The starting design is an antibody Fv set against a helix of the S4 domain-containing protein YaaA and the loops beside it. All structures and binding outcomes here are computed predictions, and none comes from an assay.

Target: MVQKIKIDTEYITLGQFLKLAELIDSGGMAKWFLSEYEIKVNGQQDQRRGRKLRAGDKISIQNAGSFEIV

Starting design: VH: QVQLQQSGPRLVRPSQTLSLTCAISGDSVSNRYIIWSWIRQSPSRGLEWLGRTDSLLIWTNDYAVSVKSRITVNPDTSRNQFTLQLNSVTPEDTALYYCARSDVEEFGDAFDYWGQGTLVTVSS VL: QSALTQPASVSGSPGQSITISCTGTSSLAKYFDFLSWYQQHPDKAPKVLLYDVSKRLSGVSSRFSGSKSGNTASLTISGLQAEDQADYHCSSRAGRGQIVFGGGTKLTVL

Residues are numbered sequentially along each chain. Target W32 lies among heavy-chain I35, L56, V104 and D109 and light-chain F34. Target E36 forms salt bridges with heavy-chain R52 and light-chain R93. On one flank, heavy-chain R32 and Y33 meet the target loop from E22 to D25, while heavy-chain L57 rests against target F33, Y37, N63 and A64.

Candidate 1 makes light-chain Y31→R in CDR-L1, a change predicted to be binding-neutral. The tyrosine only grazes target S35, and the arginine finds no lasting partner. The position seems too peripheral for this swap to matter, and the starting design remains the incumbent.

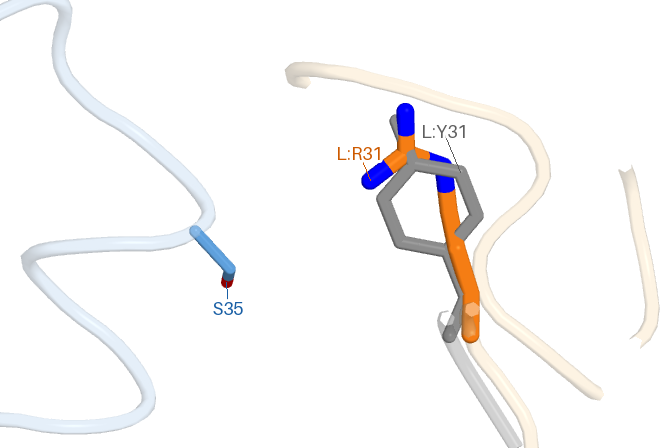
Light-chain Y31→R beside target S35, with the old side chain gray, the new one orange and the target blue. Throughout, dashed lines are the polar contacts of just the one model drawn; only those that persist from model to model count as bonds in the text.

Candidate 2, heavy-chain V104→L in CDR-H3, is computed to perform on par with the incumbent. The longer side chain keeps target W32 and also reaches M29. Losses elsewhere, including the salt bridge from light-chain D33 to target K31, may offset the added hydrophobic contact. The change is not kept.

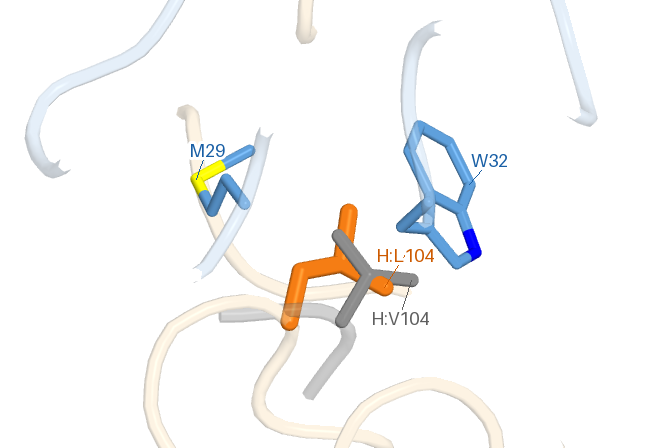
Heavy-chain V104→L with target M29 and W32.

Candidate 3 makes light-chain R93→K in CDR-L3, and there is reason to expect stronger binding. Lysine keeps the salt bridge to target E36 and still touches S35, though without arginine's hydrogen bond. Heavy-chain D109 replaces heavy-chain D62 as the acid close to target E36. These contacts do not readily explain the gain. This becomes the incumbent.

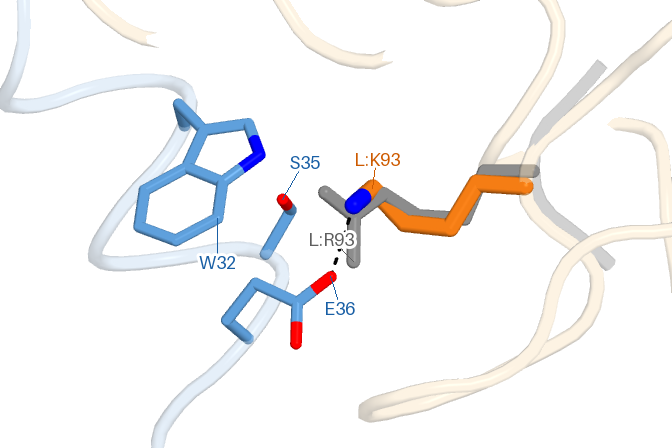
Light-chain R93→K with target W32, S35 and E36.

Once heavy-chain Y33→E is made in candidate 4, the modelled interaction is undermined. In the incumbent, this CDR-H1 tyrosine lies against target D25 and M29 and hydrogen-bonds to D25. Glutamate gives that up and sets a negative charge beside D25, which probably costs more than a new salt bridge from heavy-chain R32 to that residue returns. The tyrosine stays.

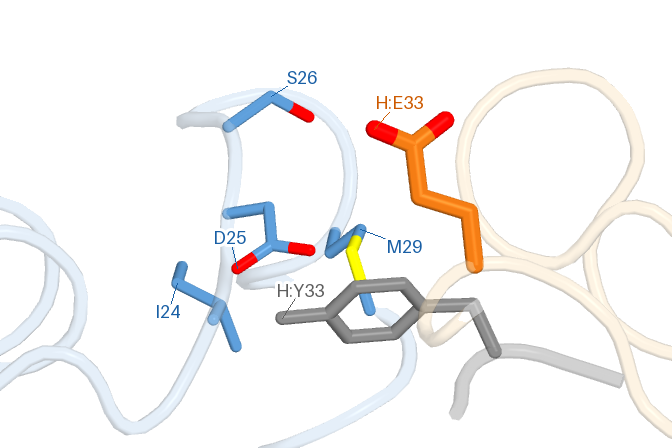
Heavy-chain Y33→E with target I24, D25, S26 and M29.

Candidate 5 pairs heavy-chain L56→F and L57→D in CDR-H2, which together are predicted to hinder binding severely. Phenylalanine keeps target W32 and Y37 and trades F33 for M29. Aspartate loses the leucine's hold on target F33, Y37, N63 and A64. A charge at this largely hydrophobic patch is a plausible cause, but neither change is tested alone. Both are dropped.

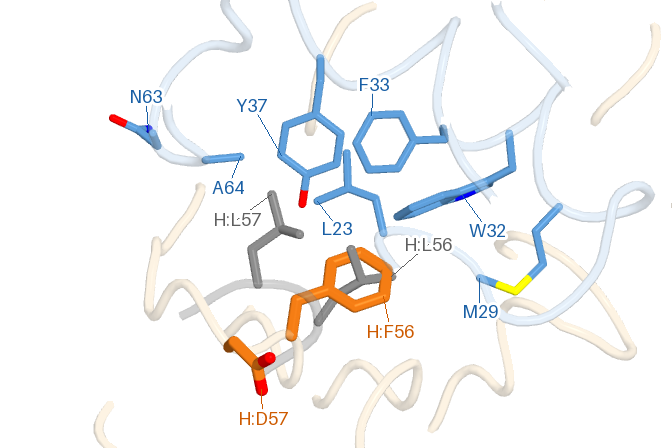
Heavy-chain L56→F and L57→D with target M29, W32, F33, Y37, N63 and A64.

Candidate 6, heavy-chain I58→L with light-chain R96→F, is predicted to perform about as well as the incumbent. In CDR-H2, leucine loses the isoleucine's contact with target N63. In CDR-L3, phenylalanine spreads over target S35 through E38 and Q47, where arginine touches only E36. The wider footprint brings the pair no net benefit, and the incumbent stands.

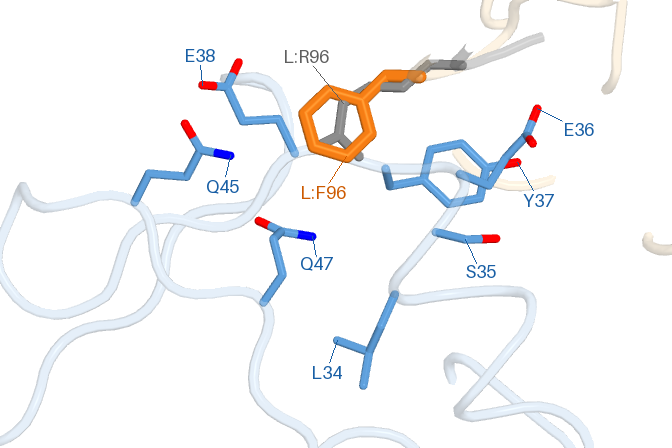
Light-chain R96→F with target S35, E36, Y37, E38 and Q47.

Candidate 7 makes heavy-chain E105→R in CDR-H3, which is expected to make binding stronger. Glutamate touches target M29, whereas arginine lies against target D25 and forms a salt bridge with it. Reversing the charge appears to suit this acidic loop. The new incumbent carries heavy-chain R105 and light-chain K93.

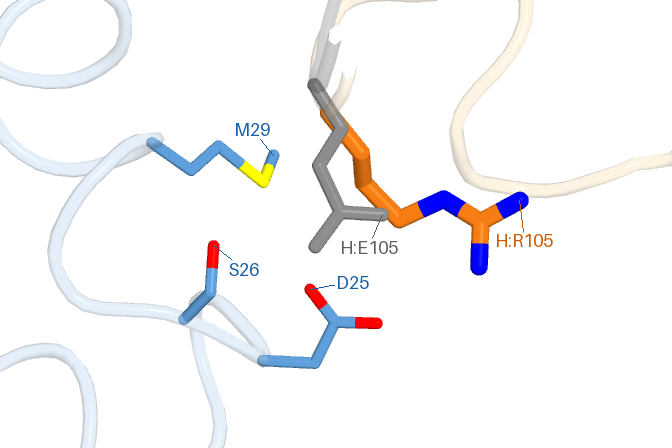
Heavy-chain E105→R with target D25, S26 and M29.

With heavy-chain R32→A and light-chain R96→K in candidate 8, the computed interaction weakens. Alanine cannot supply the hydrogen bonds that the CDR-H1 arginine gives to the backbone of target E22 and L23. The lysine keeps target E36 and exchanges contact with E38 for a hydrogen bond to Q62. This candidate alone cannot separate the two effects, and it is set aside.

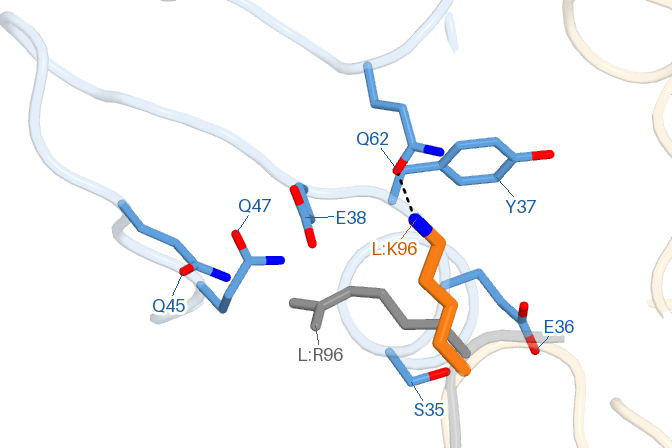
Light-chain R96→K with target E36, E38 and Q62.

Candidate 9 combines heavy-chain I58→R and light-chain R96→P, and the pair is binding-neutral in the prediction. The new arginine keeps contact with target N63 and adds a hydrogen bond to it. Proline stays against target E36 but loses E38. The effects may cancel, or both may be small. Neither change is carried forward.

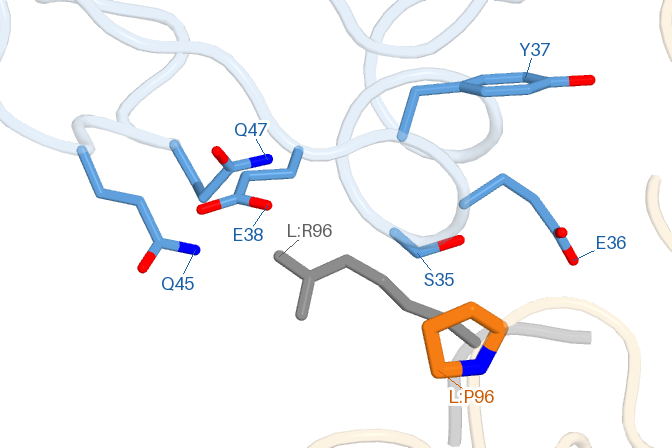
Light-chain R96→P with target S35, E36, Y37 and E38.

Candidate 10, heavy-chain R52→K with heavy-chain L57→Y, is predicted to perform worse than the incumbent. The shorter lysine loses the CDR-H2 salt bridge and hardly reaches target E36. Tyrosine retains target F33, Y37 and A64, leaves N63, and hydrogen-bonds to the L23 backbone, which heavy-chain R32 releases. Either the lost charge pair or the bulkier ring could be responsible, and both changes are discarded.

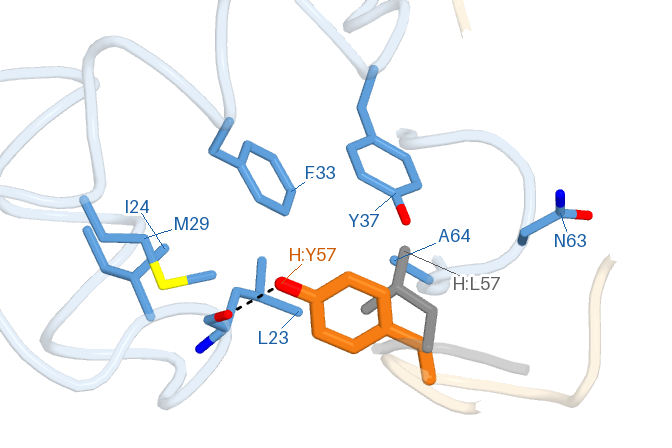
Heavy-chain L57→Y with target L23, F33, Y37, N63 and A64.

Candidate 11 makes heavy-chain Y33→I and light-chain F34→L, and there is reason to expect weaker binding. Isoleucine loses target M29 and only brushes D25. In CDR-L1, leucine keeps target K31 but no longer covers W32 or S35. Each change replaces a broad ring with a smaller aliphatic group, so reduced packing at either site may explain the result. The incumbent holds.

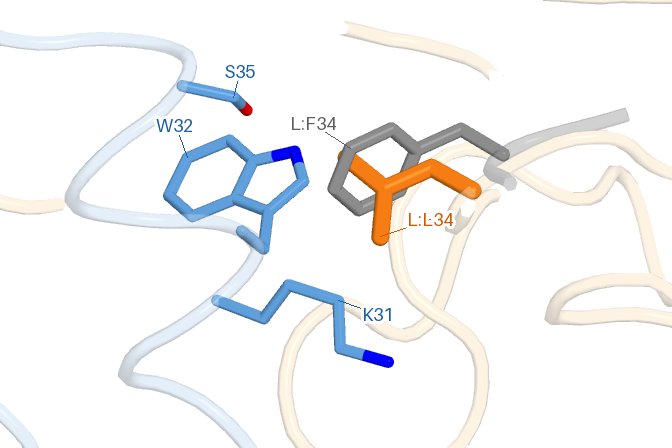
Light-chain F34→L with target K31, W32 and S35.

Once heavy-chain I58→R and light-chain K93→R are made in candidate 12, the predicted interaction suffers. Heavy-chain R58 again hydrogen-bonds to target N63, and light-chain R93 keeps the lysine's contact with target S35 and salt bridge to E36. The contacts offer no clear cause, although the result agrees with the preference for lysine in candidate 3. Neither change is kept.

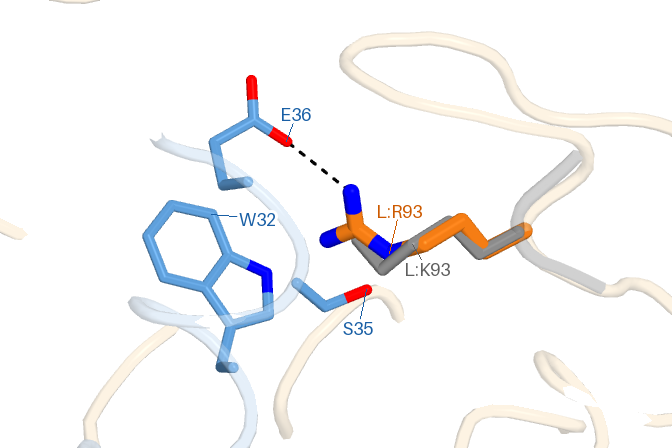
Light-chain K93→R with target W32, S35 and E36.

Candidate 13 makes light-chain R96→K alone, and it is computed to be binding-neutral. Lysine remains against target E36 and gives up E38 at no evident cost. This points to heavy-chain R32→A as the harmful part of candidate 8. The incumbent is unchanged.

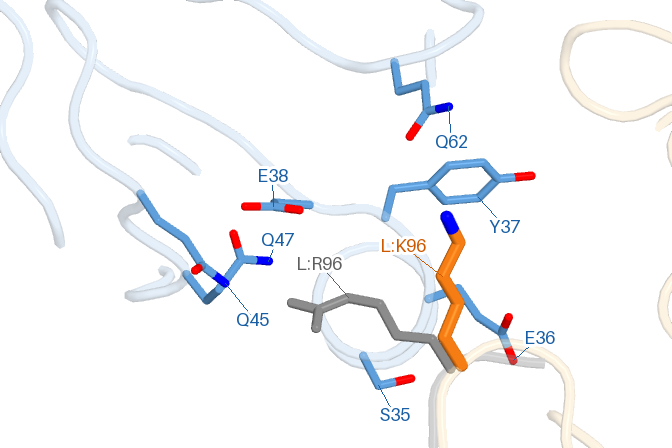
Light-chain R96→K with target S35, E36, Y37 and E38.

Candidate 14, heavy-chain V104→L with heavy-chain D109→E in CDR-H3, is predicted to outperform the incumbent. Leucine touches target M29 and W32, as valine does in this background. Glutamate keeps the hydrogen bond to target W32 and also lies against that residue, though its charge remains near E36. Elsewhere, heavy-chain Y33 gains target I24, heavy-chain I35 leaves target W32, and heavy-chain R105 loses its salt bridge.

The glutamate's extra methylene may improve the fit around the tryptophan. However, it is never tested alone, and the leucine's neutral result comes from an earlier background, so the credit belongs to the pair. Both enter the incumbent.

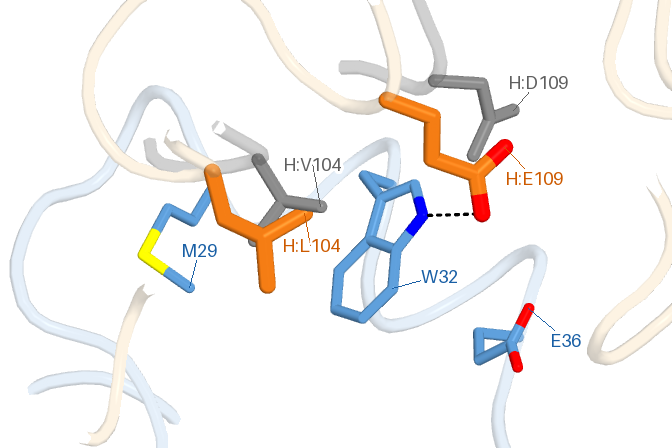
Heavy-chain V104→L and D109→E with target M29, W32 and E36.

Candidate 15 makes heavy-chain R32→G, which is expected to weaken binding. The hydrogen bond to the backbone of target E22 disappears, and glycine offers no stable contact in its place. As with alanine, the likely problem is the loss of a long donor that can reach the target loop. The arginine stays.

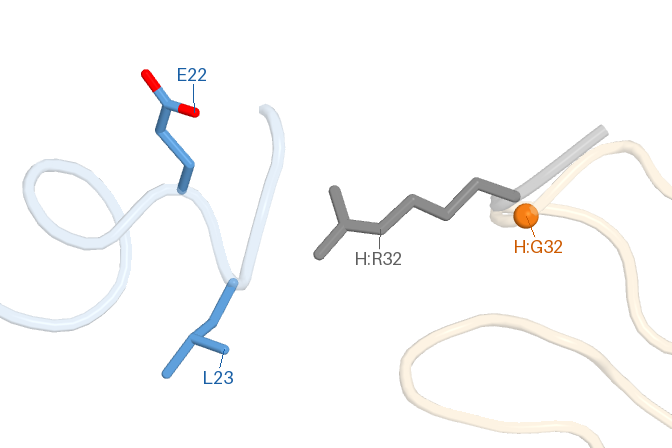
Heavy-chain R32→G with target E22 and L23.

With heavy-chain R105→F in candidate 16, the modelled interaction is undermined. Phenylalanine still touches target D25, while heavy-chain L104 loses target M29 and heavy-chain Y33 trades contact with target I24 for a hydrogen bond to D25. Arginine fares better here than either an acid or a neutral ring, suggesting that positive charge helps even without a direct salt bridge. The change is dropped.

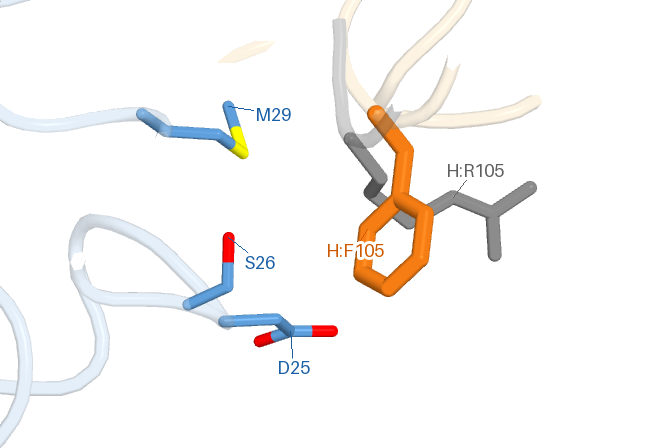
Heavy-chain R105→F with target D25, S26 and M29.

Candidate 17 pairs heavy-chain R32→V with light-chain F34→Y, which together are predicted to hinder binding greatly. Valine loses the hydrogen bond to the target E22 backbone. Tyrosine gains one to the target K31 backbone but leaves W32, and CDR-H2 loses contacts at target N63 and A64. The drop exceeds those of the other heavy-chain R32 replacements, so the tyrosine may contribute, though neither change is isolated. Both are rejected.

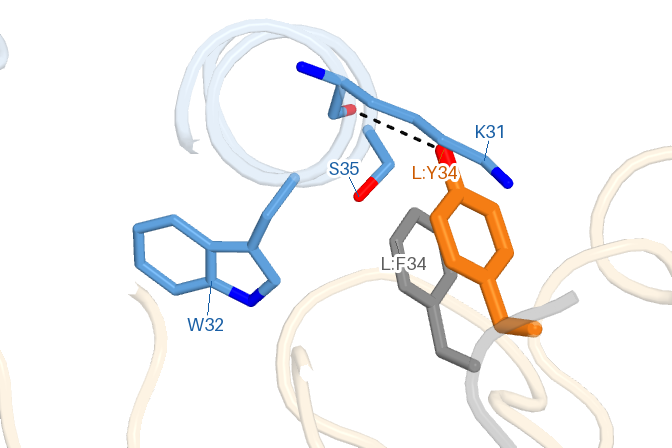
Light-chain F34→Y with target K31, W32 and S35.

The best design of the series is candidate 14, which carries light-chain R93→K and heavy-chain V104→L, E105→R and D109→E. Its predicted binding is far better than that of the start, and its interface is modelled with confidence.

Final design: VH: QVQLQQSGPRLVRPSQTLSLTCAISGDSVSNRYIIWSWIRQSPSRGLEWLGRTDSLLIWTNDYAVSVKSRITVNPDTSRNQFTLQLNSVTPEDTALYYCARSDLREFGEAFDYWGQGTLVTVSS VL: QSALTQPASVSGSPGQSITISCTGTSSLAKYFDFLSWYQQHPDKAPKVLLYDVSKRLSGVSSRFSGSKSGNTASLTISGLQAEDQADYHCSSKAGRGQIVFGGGTKLTVL

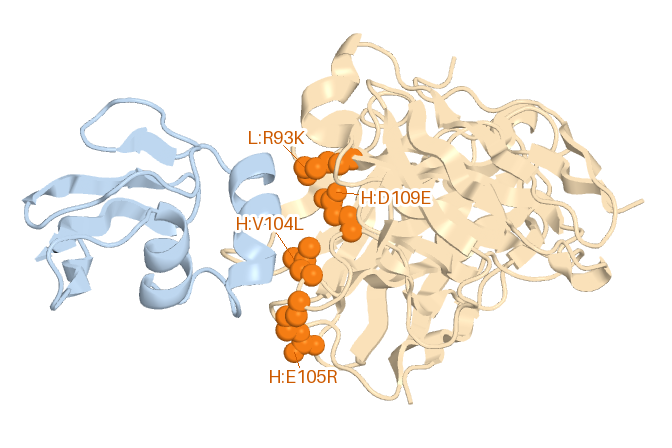
The final complex, with the target pale blue, the binder pale orange and the side chains that differ from the start as orange spheres.

Against this target, the predictions favor hydrophobic cover over W32 and the neighboring M29, F33 and Y37. Heavy-chain leucines at 56, 57 and 104 and light-chain F34 supply it, while heavy-chain E109, favored together with L104, hydrogen-bonds to the tryptophan. They also favor basic side chains at the acidic sites: heavy-chain R52 and light-chain K93 at target E36, and heavy-chain R105 near target D25. The target loop is best served by a long hydrogen-bond donor at heavy-chain 32 and a tyrosine at heavy-chain 33. Light-chain 31 and 96 appear tolerant, as does heavy-chain 58, though that position is only varied in pairs.

The predictions disfavor acids facing target D25, short side chains at heavy-chain 32, and arginine in place of lysine at light-chain 93. With less certainty, because the evidence comes from paired changes, they also argue against an acid at heavy-chain 57, a shorter base at heavy-chain 52, and replacements of light-chain F34 that give up target W32.